Client: One proline in my target, a HEPN domain-containing protein from Alphaproteobacteria, touches three side chains of my 93-residue minibinder. How does the rest of the interface fit around it?

The target is: MVAVADEYRLSASLLLRNGRPREPRSRAPFRMVAIHAVELYLNAFLLHSGHAAGQVRGLQHNLAARADLACEFGLSLRKRTREHLHAMARSREFLITRYVPSGTSLSEINRLQATLAEVAQKVSAAI

The starting binder is: NKKLSILSMAAKVAAAIVYAALAHSKENTKKIRKKLIAFMMGAPADEELYEILKEGLRKIIENPENYSSWQVEQAKELLKFAKEGQKEWRKKN

Predicted structure:
């Protein structure tokens, strides 16, 4: 599970590097893949903590529920990171068929990079 | 063109998903992985790339026991976009 999350994180970095500063929509692939990586790290932590695969699958795309459960079982995320995961769970912009092509601001990119880095580091250290 | 932009974005997301599905394989996938990395880094799409995307996505869909329901759902949508993207690419090449 973590190995797959690591590959998503690598792919996200490649896609971000390909983004263009004056074309915010060129960063949409990065955003979509980075959010997937975060979810996969949280899944890996939950499975490591002893949750059944069916329970983890039952959370669907709810990043907030995944983060809350992970923190309940010992994942130590910063308040800002937990708040960001909850904000993203309220957005439906991570599926290509539901994506609104408004682009992704630099501040959103920076926040997502920070969230992904923290989740990756802390999950990898805990398992 | 808005349609072409969406198809290009979908192809890049598909490349990441297929790449991740292959990255833990012990089979000789080095050439395919290199092609996917190059595309994610900005190389233009071509016929071979679209065939790689379609086959990789199809394998995810056909082996749902190895993936989450969300990964399979996403692969189904991305396969539709990859087929359309290949069709649009052929019109120009």
């Amino acid at each position: 599970m973590v190995a797959v999350a690591d590959e998503y994180r690598l792919s996200a970095s490649l896609l971000l590097r390909n983004g263009r500063p004056r074309e915010p929509r060129s960063r949409a692939p990065f955003r979509m893949v980075a959010i997937h990586a975060v979810e996969l790290y949280l899944n890996a932590f939950l499975l490591h903590s002893g949750h059944a695969a069916g329970q983890v699958r039952g959370l669907q795309h709810n990043l907030a529920a995944r983060a809350d459960l992970a923190c309940e079982f010992g994942l130590s995320l910063r308040k800002r990171t937990r708040e960001h995961l909850h904000a993203m769970a309220r957005s439906r912009e991570f599926l290509i068929t539901r994506y609104v092509p408004s682009g992704t601001s630099l501040s959103e990119i920076n926040r997502l990079q920070a969230t992904l880095a923290e989740v990756a580091q802390k999950v990898s250290a805990a398992i | 063109n808005k349609k072409l932009s969406i198809l290009s974005m979908a192809a890049k997301v598909a490349a990441a998903i297929v790449y991740a599905a292959l990255a833990h394989s012990k089979e000789n996938t080095k050439k395919i992985r290199k092609k996917l990395i190059a595309f994610m880094m900005g190389a233009p799409a071509d016929e071979e790339l679209y065939e790689i995307l379609k086959e990789g996505l199809r394998k995810i869909i056909e082996n749902p026991e190895n993936y989450s329901s969300w990964q399979v759902e996403q692969a189904k949508e991305l396969l539709k976009f990859a087929k359309e993207g290949q069709k649009e690419w052929r019109k120009k090449n």

Consultant: That is the target's Pro29, met by Met9, Lys12 and Val13 on the binder's first helix. The second helix rests on the target's Ser11, Leu14 and Leu15, and the fourth puts Trp70 against the target's His36 and His61. Every structure and binding change here is computed from modelled interfaces, and none is measured.

Client: What happens if the binder takes Lys2 to Arg and Glu77 to Asp?

Consultant: Predicted binding is essentially unchanged, so the starting design remains the current lead. Both substitutions preserve charge. Position 2 trades glancing contact with the target's Arg25 and Pro101 for a brush with Val100, and Asp77 rests on the target's Thr97 as Glu did.

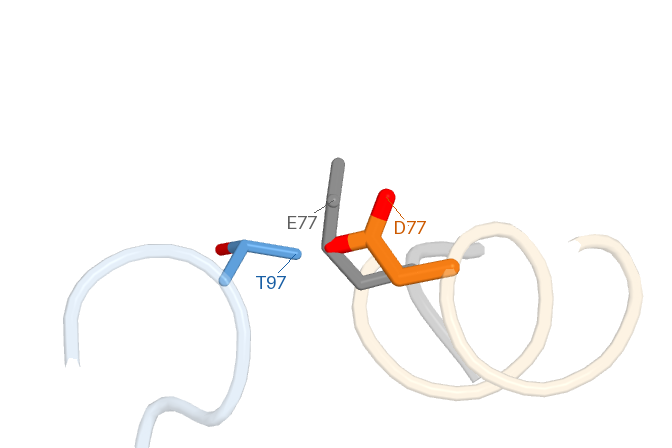
Glu77 to Asp beside the target's Thr97, with the old side chain gray, the new one orange and target residues blue. The close-ups each come from a single predicted structure, whose polar contacts are dashed; some don't hold up in repeat predictions, and the text doesn't count them.

Client: And Lys2 to Glu, Ile6 to Asn and Ala23 to Lys?

Consultant: This mutant comes out ahead in the prediction and becomes the current lead. Glu2 replaces a like charge near the target's Arg25 with a salt bridge. Ile6 had no steady contact, whereas Asn6 hydrogen-bonds to that arginine and lies against the target's Tyr99. Lys23 adds a salt bridge to the target's Glu7, which Ala only packed against. Complementary polar groups probably help, though the credit cannot be divided.

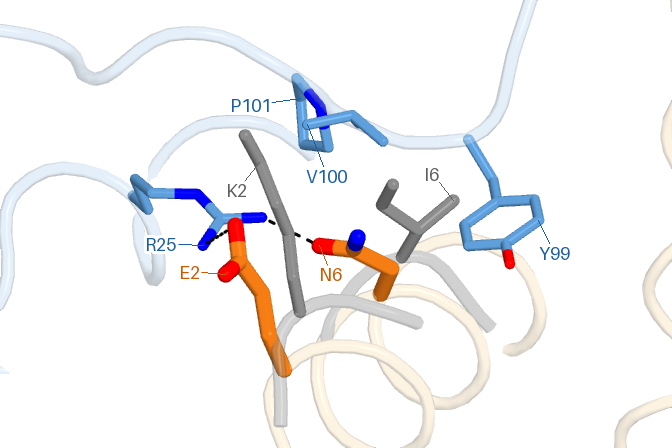
Ile6 to Asn and Lys2 to Glu, with the target's Arg25, Tyr99, Val100 and Pro101.

Client: What about Asn6 to Ile, Lys12 to Phe and His24 to Ala?

Consultant: Predicted binding is much weaker, and the current lead stands. Ile6 touches the target's Val100 but cannot keep the hydrogen bond to Arg25, which the binder's Met9 also leaves. Phe12 retains the target's Leu15 and Pro29, while Ala24 gives up most of the packing on its Ala3 and Val4. Any of the three could contribute.

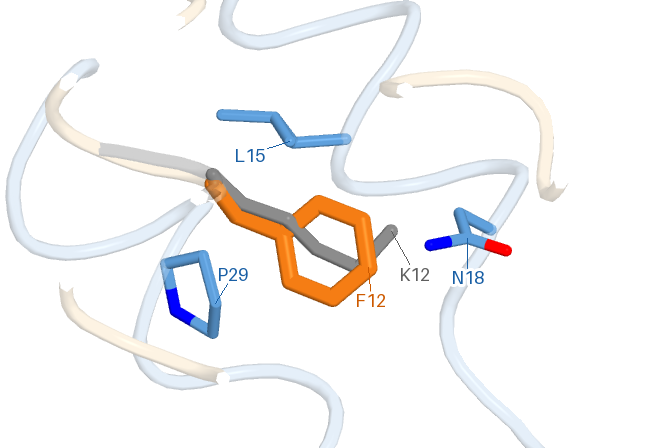
Lys12 to Phe, with the target's Leu15, Asn18 and Pro29.

Client: How do Ser5 to Glu and Leu78 to Phe fare?

Consultant: They give stronger predicted binding, and both join the current lead. Leu78 lay on the target's Ile96, while the larger Phe reaches Met32 and Tyr99, good partners for an aromatic ring. The binder's Trp70 also gains a hydrogen bond to the target's Glu39. Ser5 had no steady partner and Glu5 sits near a like charge, the target's Glu23, so Phe is the likelier contributor, though it is not isolated.

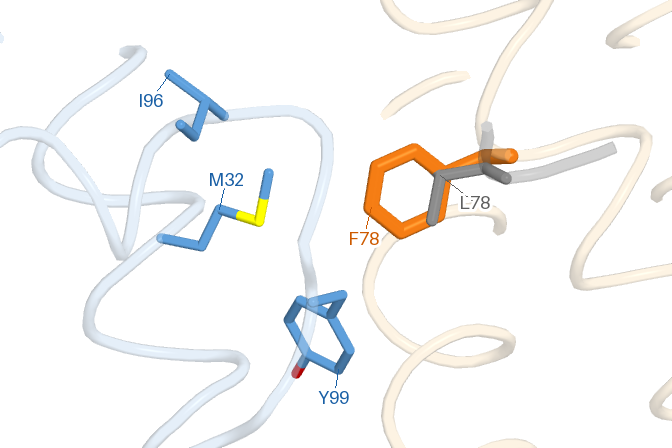
Leu78 to Phe, with the target's Met32, Ile96 and Tyr99.

Client: Suppose we make Lys12 to Ile and Gln74 to Thr?

Consultant: That falls far behind in the prediction, so neither is kept. Ile12 still meets the target's Leu15 and Pro29, but the shorter Thr74 only grazes His36, where Gln packed. Elsewhere, the binder's Lys23 loses its salt bridge to the target's Glu7 and Val13 leaves the target's Val33. These branched side chains may disturb how the helices sit.

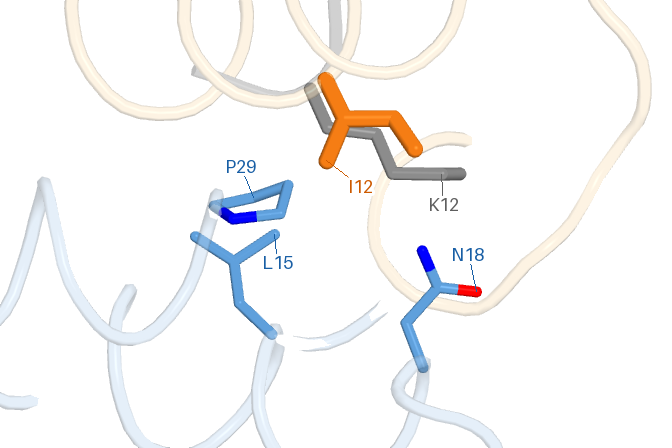
Lys12 to Ile, with the target's Leu15, Asn18 and Pro29.

Client: What of Val13 to Lys with Lys23 to Arg?

Consultant: Predicted binding is far weaker, and the pair is dropped. The mutant has no reliable placement, so its contacts cannot be read. Val13 was nestled among the target's Pro29, Met32, Val33 and Tyr99. Burying a charge there seems more disruptive than swapping one positive residue for another beside the target's Glu7, but that is an inference.

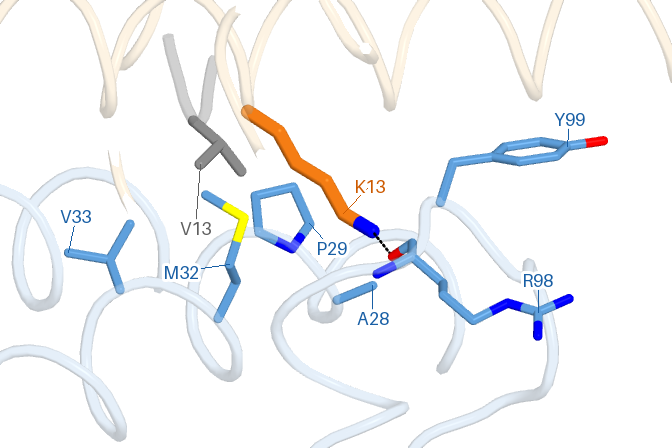
Val13 to Lys, with the target's Pro29, Met32, Val33 and Tyr99.

Client: And Ala16 to Ser with Phe81 to Val?

Consultant: The mutant comes out behind in the prediction, leaving the current lead in place. Ser16 keeps contact with the target's Val33 but brings a hydroxyl to a nonpolar surface. Val81 touches the target's Thr97, where Phe reached Tyr99. The binder also loses Lys12's contact with Pro29 and Trp70's hydrogen bond to Glu39. Either substitution might be responsible.

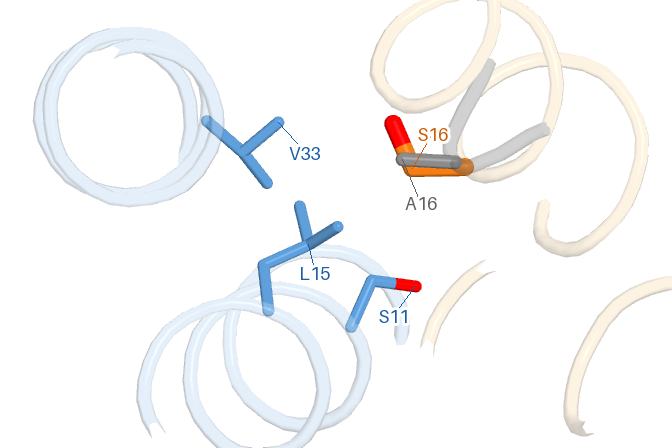
Ala16 to Ser, with the target's Ser11, Leu15 and Val33.

Client: How about Val13 to Tyr and His24 to Tyr?

Consultant: Much weaker binding is predicted, so both are set aside. Tyr24 packs against the target's Val4, which His only skimmed. Tyr13 keeps the target's Met32 and Val33 and reaches His36, but leaves Pro29 and Tyr99, while the binder's Phe78 loses Met32. The ring may be too bulky for valine's space.

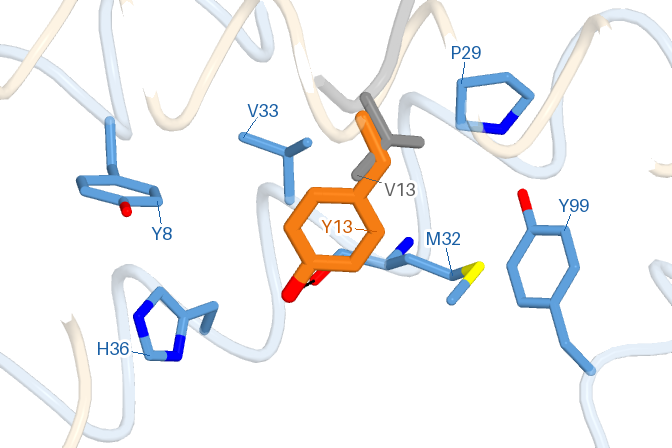
Val13 to Tyr, with the target's Tyr8, Pro29, Met32, Val33, His36 and Tyr99.

Client: What does Tyr19 to Ala do alone?

Consultant: It strengthens predicted binding and enters the current lead. Tyr packed on the target's Leu10, whereas Ala only brushes its Glu7 and Ser11. The contacts do not explain the gain. Perhaps a small, helix-friendly residue lets the binder settle more comfortably.

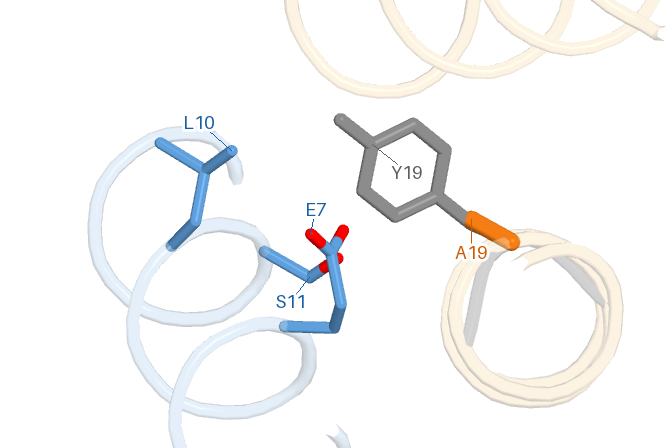
Tyr19 to Ala, with the target's Glu7, Leu10 and Ser11.

Client: And Met41 to Trp with Gln74 to Ile?

Consultant: The prediction is about level, and the current lead stays. Trp41 keeps the target's Leu14 and adds Arg17. Ile74 moves from the target's His36 to Ile96, and the binder's Trp70 loses contact with the target's Glu39. The extra hydrophobic surface brings no net benefit.

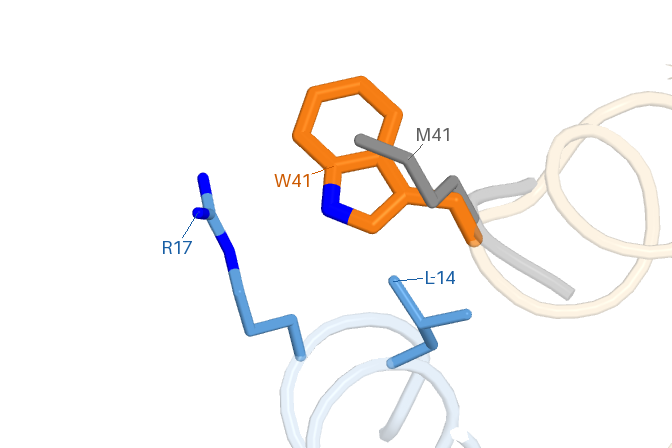
Met41 to Trp, with the target's Leu14 and Arg17.

Client: What about Gln74 to Asn and Phe81 to Met?

Consultant: Predicted binding holds roughly steady, so they are not adopted. Asn74 hydrogen-bonds to the target's His36, where Gln packed, while Met81 loses the contact Phe has with the target's Thr97 in the current lead. The effects may cancel, or both may be small.

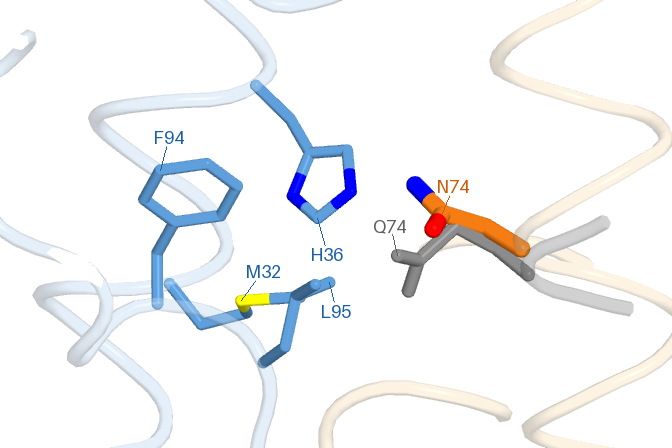
Gln74 to Asn, with the target's Met32, His36, Phe94 and Leu95.

Client: How does Ala16 to Phe with Glu77 to Gln turn out?

Consultant: It lands far behind in the prediction and is discarded. No dependable binding arrangement emerges. Glu77 hardly touched the target's Thr97, whereas Ala16 sat directly against its Val33, so crowding by the Phe ring is the more plausible cause.

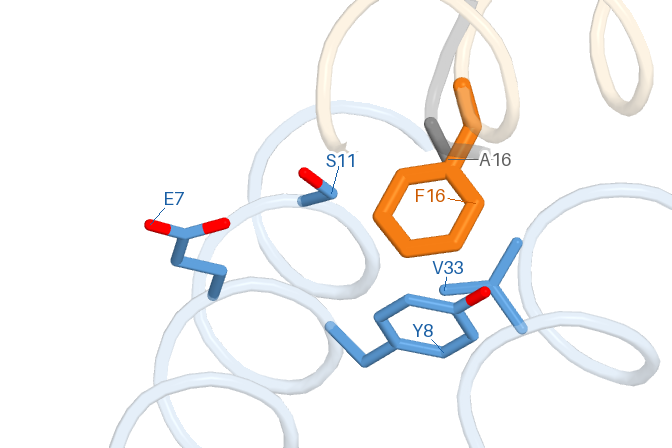
Ala16 to Phe, with the target's Glu7, Tyr8, Ser11 and Val33.

Client: And Ser8 to Arg?

Consultant: It makes little difference to predicted binding, and Ser stays. Neither side chain has a steady target contact, so the new charge has no partner. The binder's Phe78 slips off the target's Met32 without evident cost.

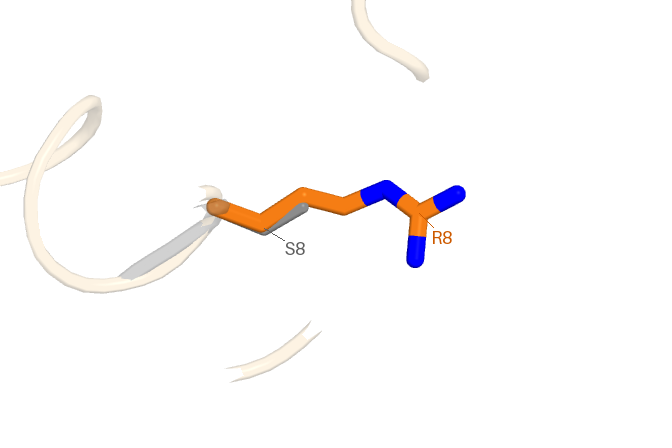
Ser8 to Arg, with no target residue close enough to be drawn.

Client: What if we make Glu73 to Val and Glu77 to Ala?

Consultant: The mutant roughly ties with the current lead in the prediction and does not replace it. Val73 gives up a hydrogen bond to the target's His61 and grazes Ile96. Ala77 trades a faint touch on the target's Thr97 for packing on Ile96, and the binder's Phe81 gains the target's Arg98. New packing may offset the lost bond.

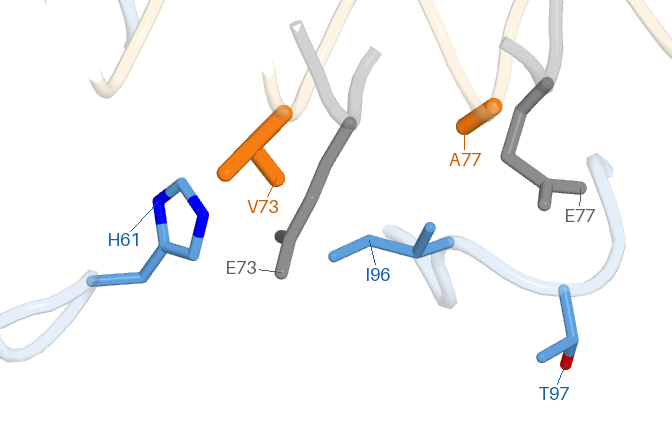
Glu77 to Ala and Glu73 to Val, with the target's His61, Ile96 and Thr97.

Client: What does Lys12 to Ala do alone?

Consultant: Predicted binding becomes much weaker, so Lys stays. Its long chain lay on the target's Leu15 and Pro29, while Ala only skims Leu15, Met32 and Val33, and the binder shifts position. This isolates position 12 as important. The mutants carrying Phe or Ile there also fell far behind, alongside other substitutions, so lysine's shape or charge may matter beyond its hydrophobic contact.

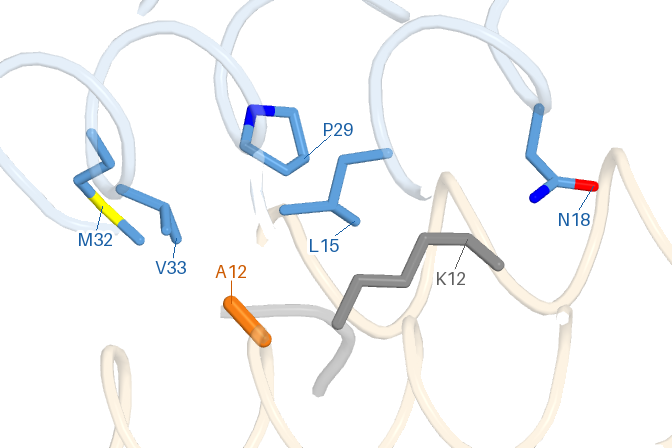
Lys12 to Ala, with the target's Leu15, Asn18, Pro29, Met32 and Val33.

Client: And Ser69 to Asp with Gln71 to Glu?

Consultant: The pair comes out ahead in the prediction and joins the current lead. Ser69 only brushed the target's Arg57, while Asp forms a salt bridge with it. Gln71 grazed the target's Val4, while Glu packs against Tyr8 and hydrogen-bonds to it. Elsewhere, the binder's Glu5 pairs with the target's Arg20 and Trp70 reaches the target's Met32, although a few contacts lapse, including Gln74 on the target's His36. Both new carboxylates find partners, so either may help.

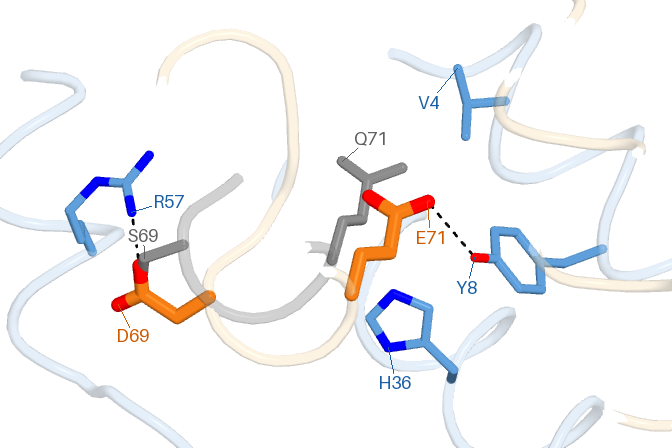
Gln71 to Glu and Ser69 to Asp, with the target's Val4, Tyr8, His36 and Arg57.

Client: Where does that leave the design?

Consultant: That mutant is the best overall, with a confidently modelled interface and far stronger predicted binding than the start. It carries Glu2, Glu5, Asn6, Ala19, Lys23, Asp69, Glu71 and Phe78.

Its sequence is: NEKLENLSMAAKVAAAIVAAALKHSKENTKKIRKKLIAFMMGAPADEELYEILKEGLRKIIENPENYSDWEVEQAKEFLKFAKEGQKEWRKKN

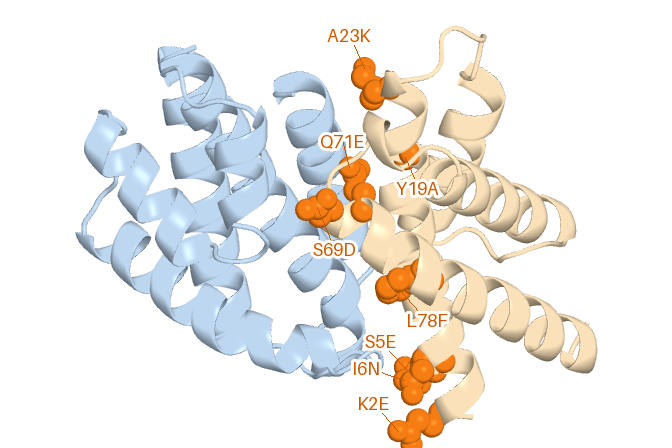
The final complex, with the target pale blue, the binder pale orange and side chains that differ from the start as orange spheres.

Client: So what does this target want from a binder?

Consultant: The predictions favor a snug nonpolar center with polar partners around it. On the binder, keep Met9, Lys12 and Val13 around the target's Pro29, and a small Ala16 against its Val33. Trp70 and Phe78 supply aromatic packing on the target's Met32, while Ile37, Met40 and Met41 cover its Leu14.

At the edges, they favor acidic residues at binder positions 2, 5 and 69, facing the target's Arg25, Arg20 and Arg57, with Asn6 and Glu71 hydrogen-bonding to its Arg25 and Tyr8. The target's Glu7 suits positive neighbors: the binder's Lys23 packs on it, and Arg33 makes the salt bridge in the final model.

The clearest single lessons are to prefer Ala over Tyr at position 19 and to avoid trimming Lys12 to Ala. Combined substitutions also argue against charge or bulk at 13, and bulk or polarity at 16.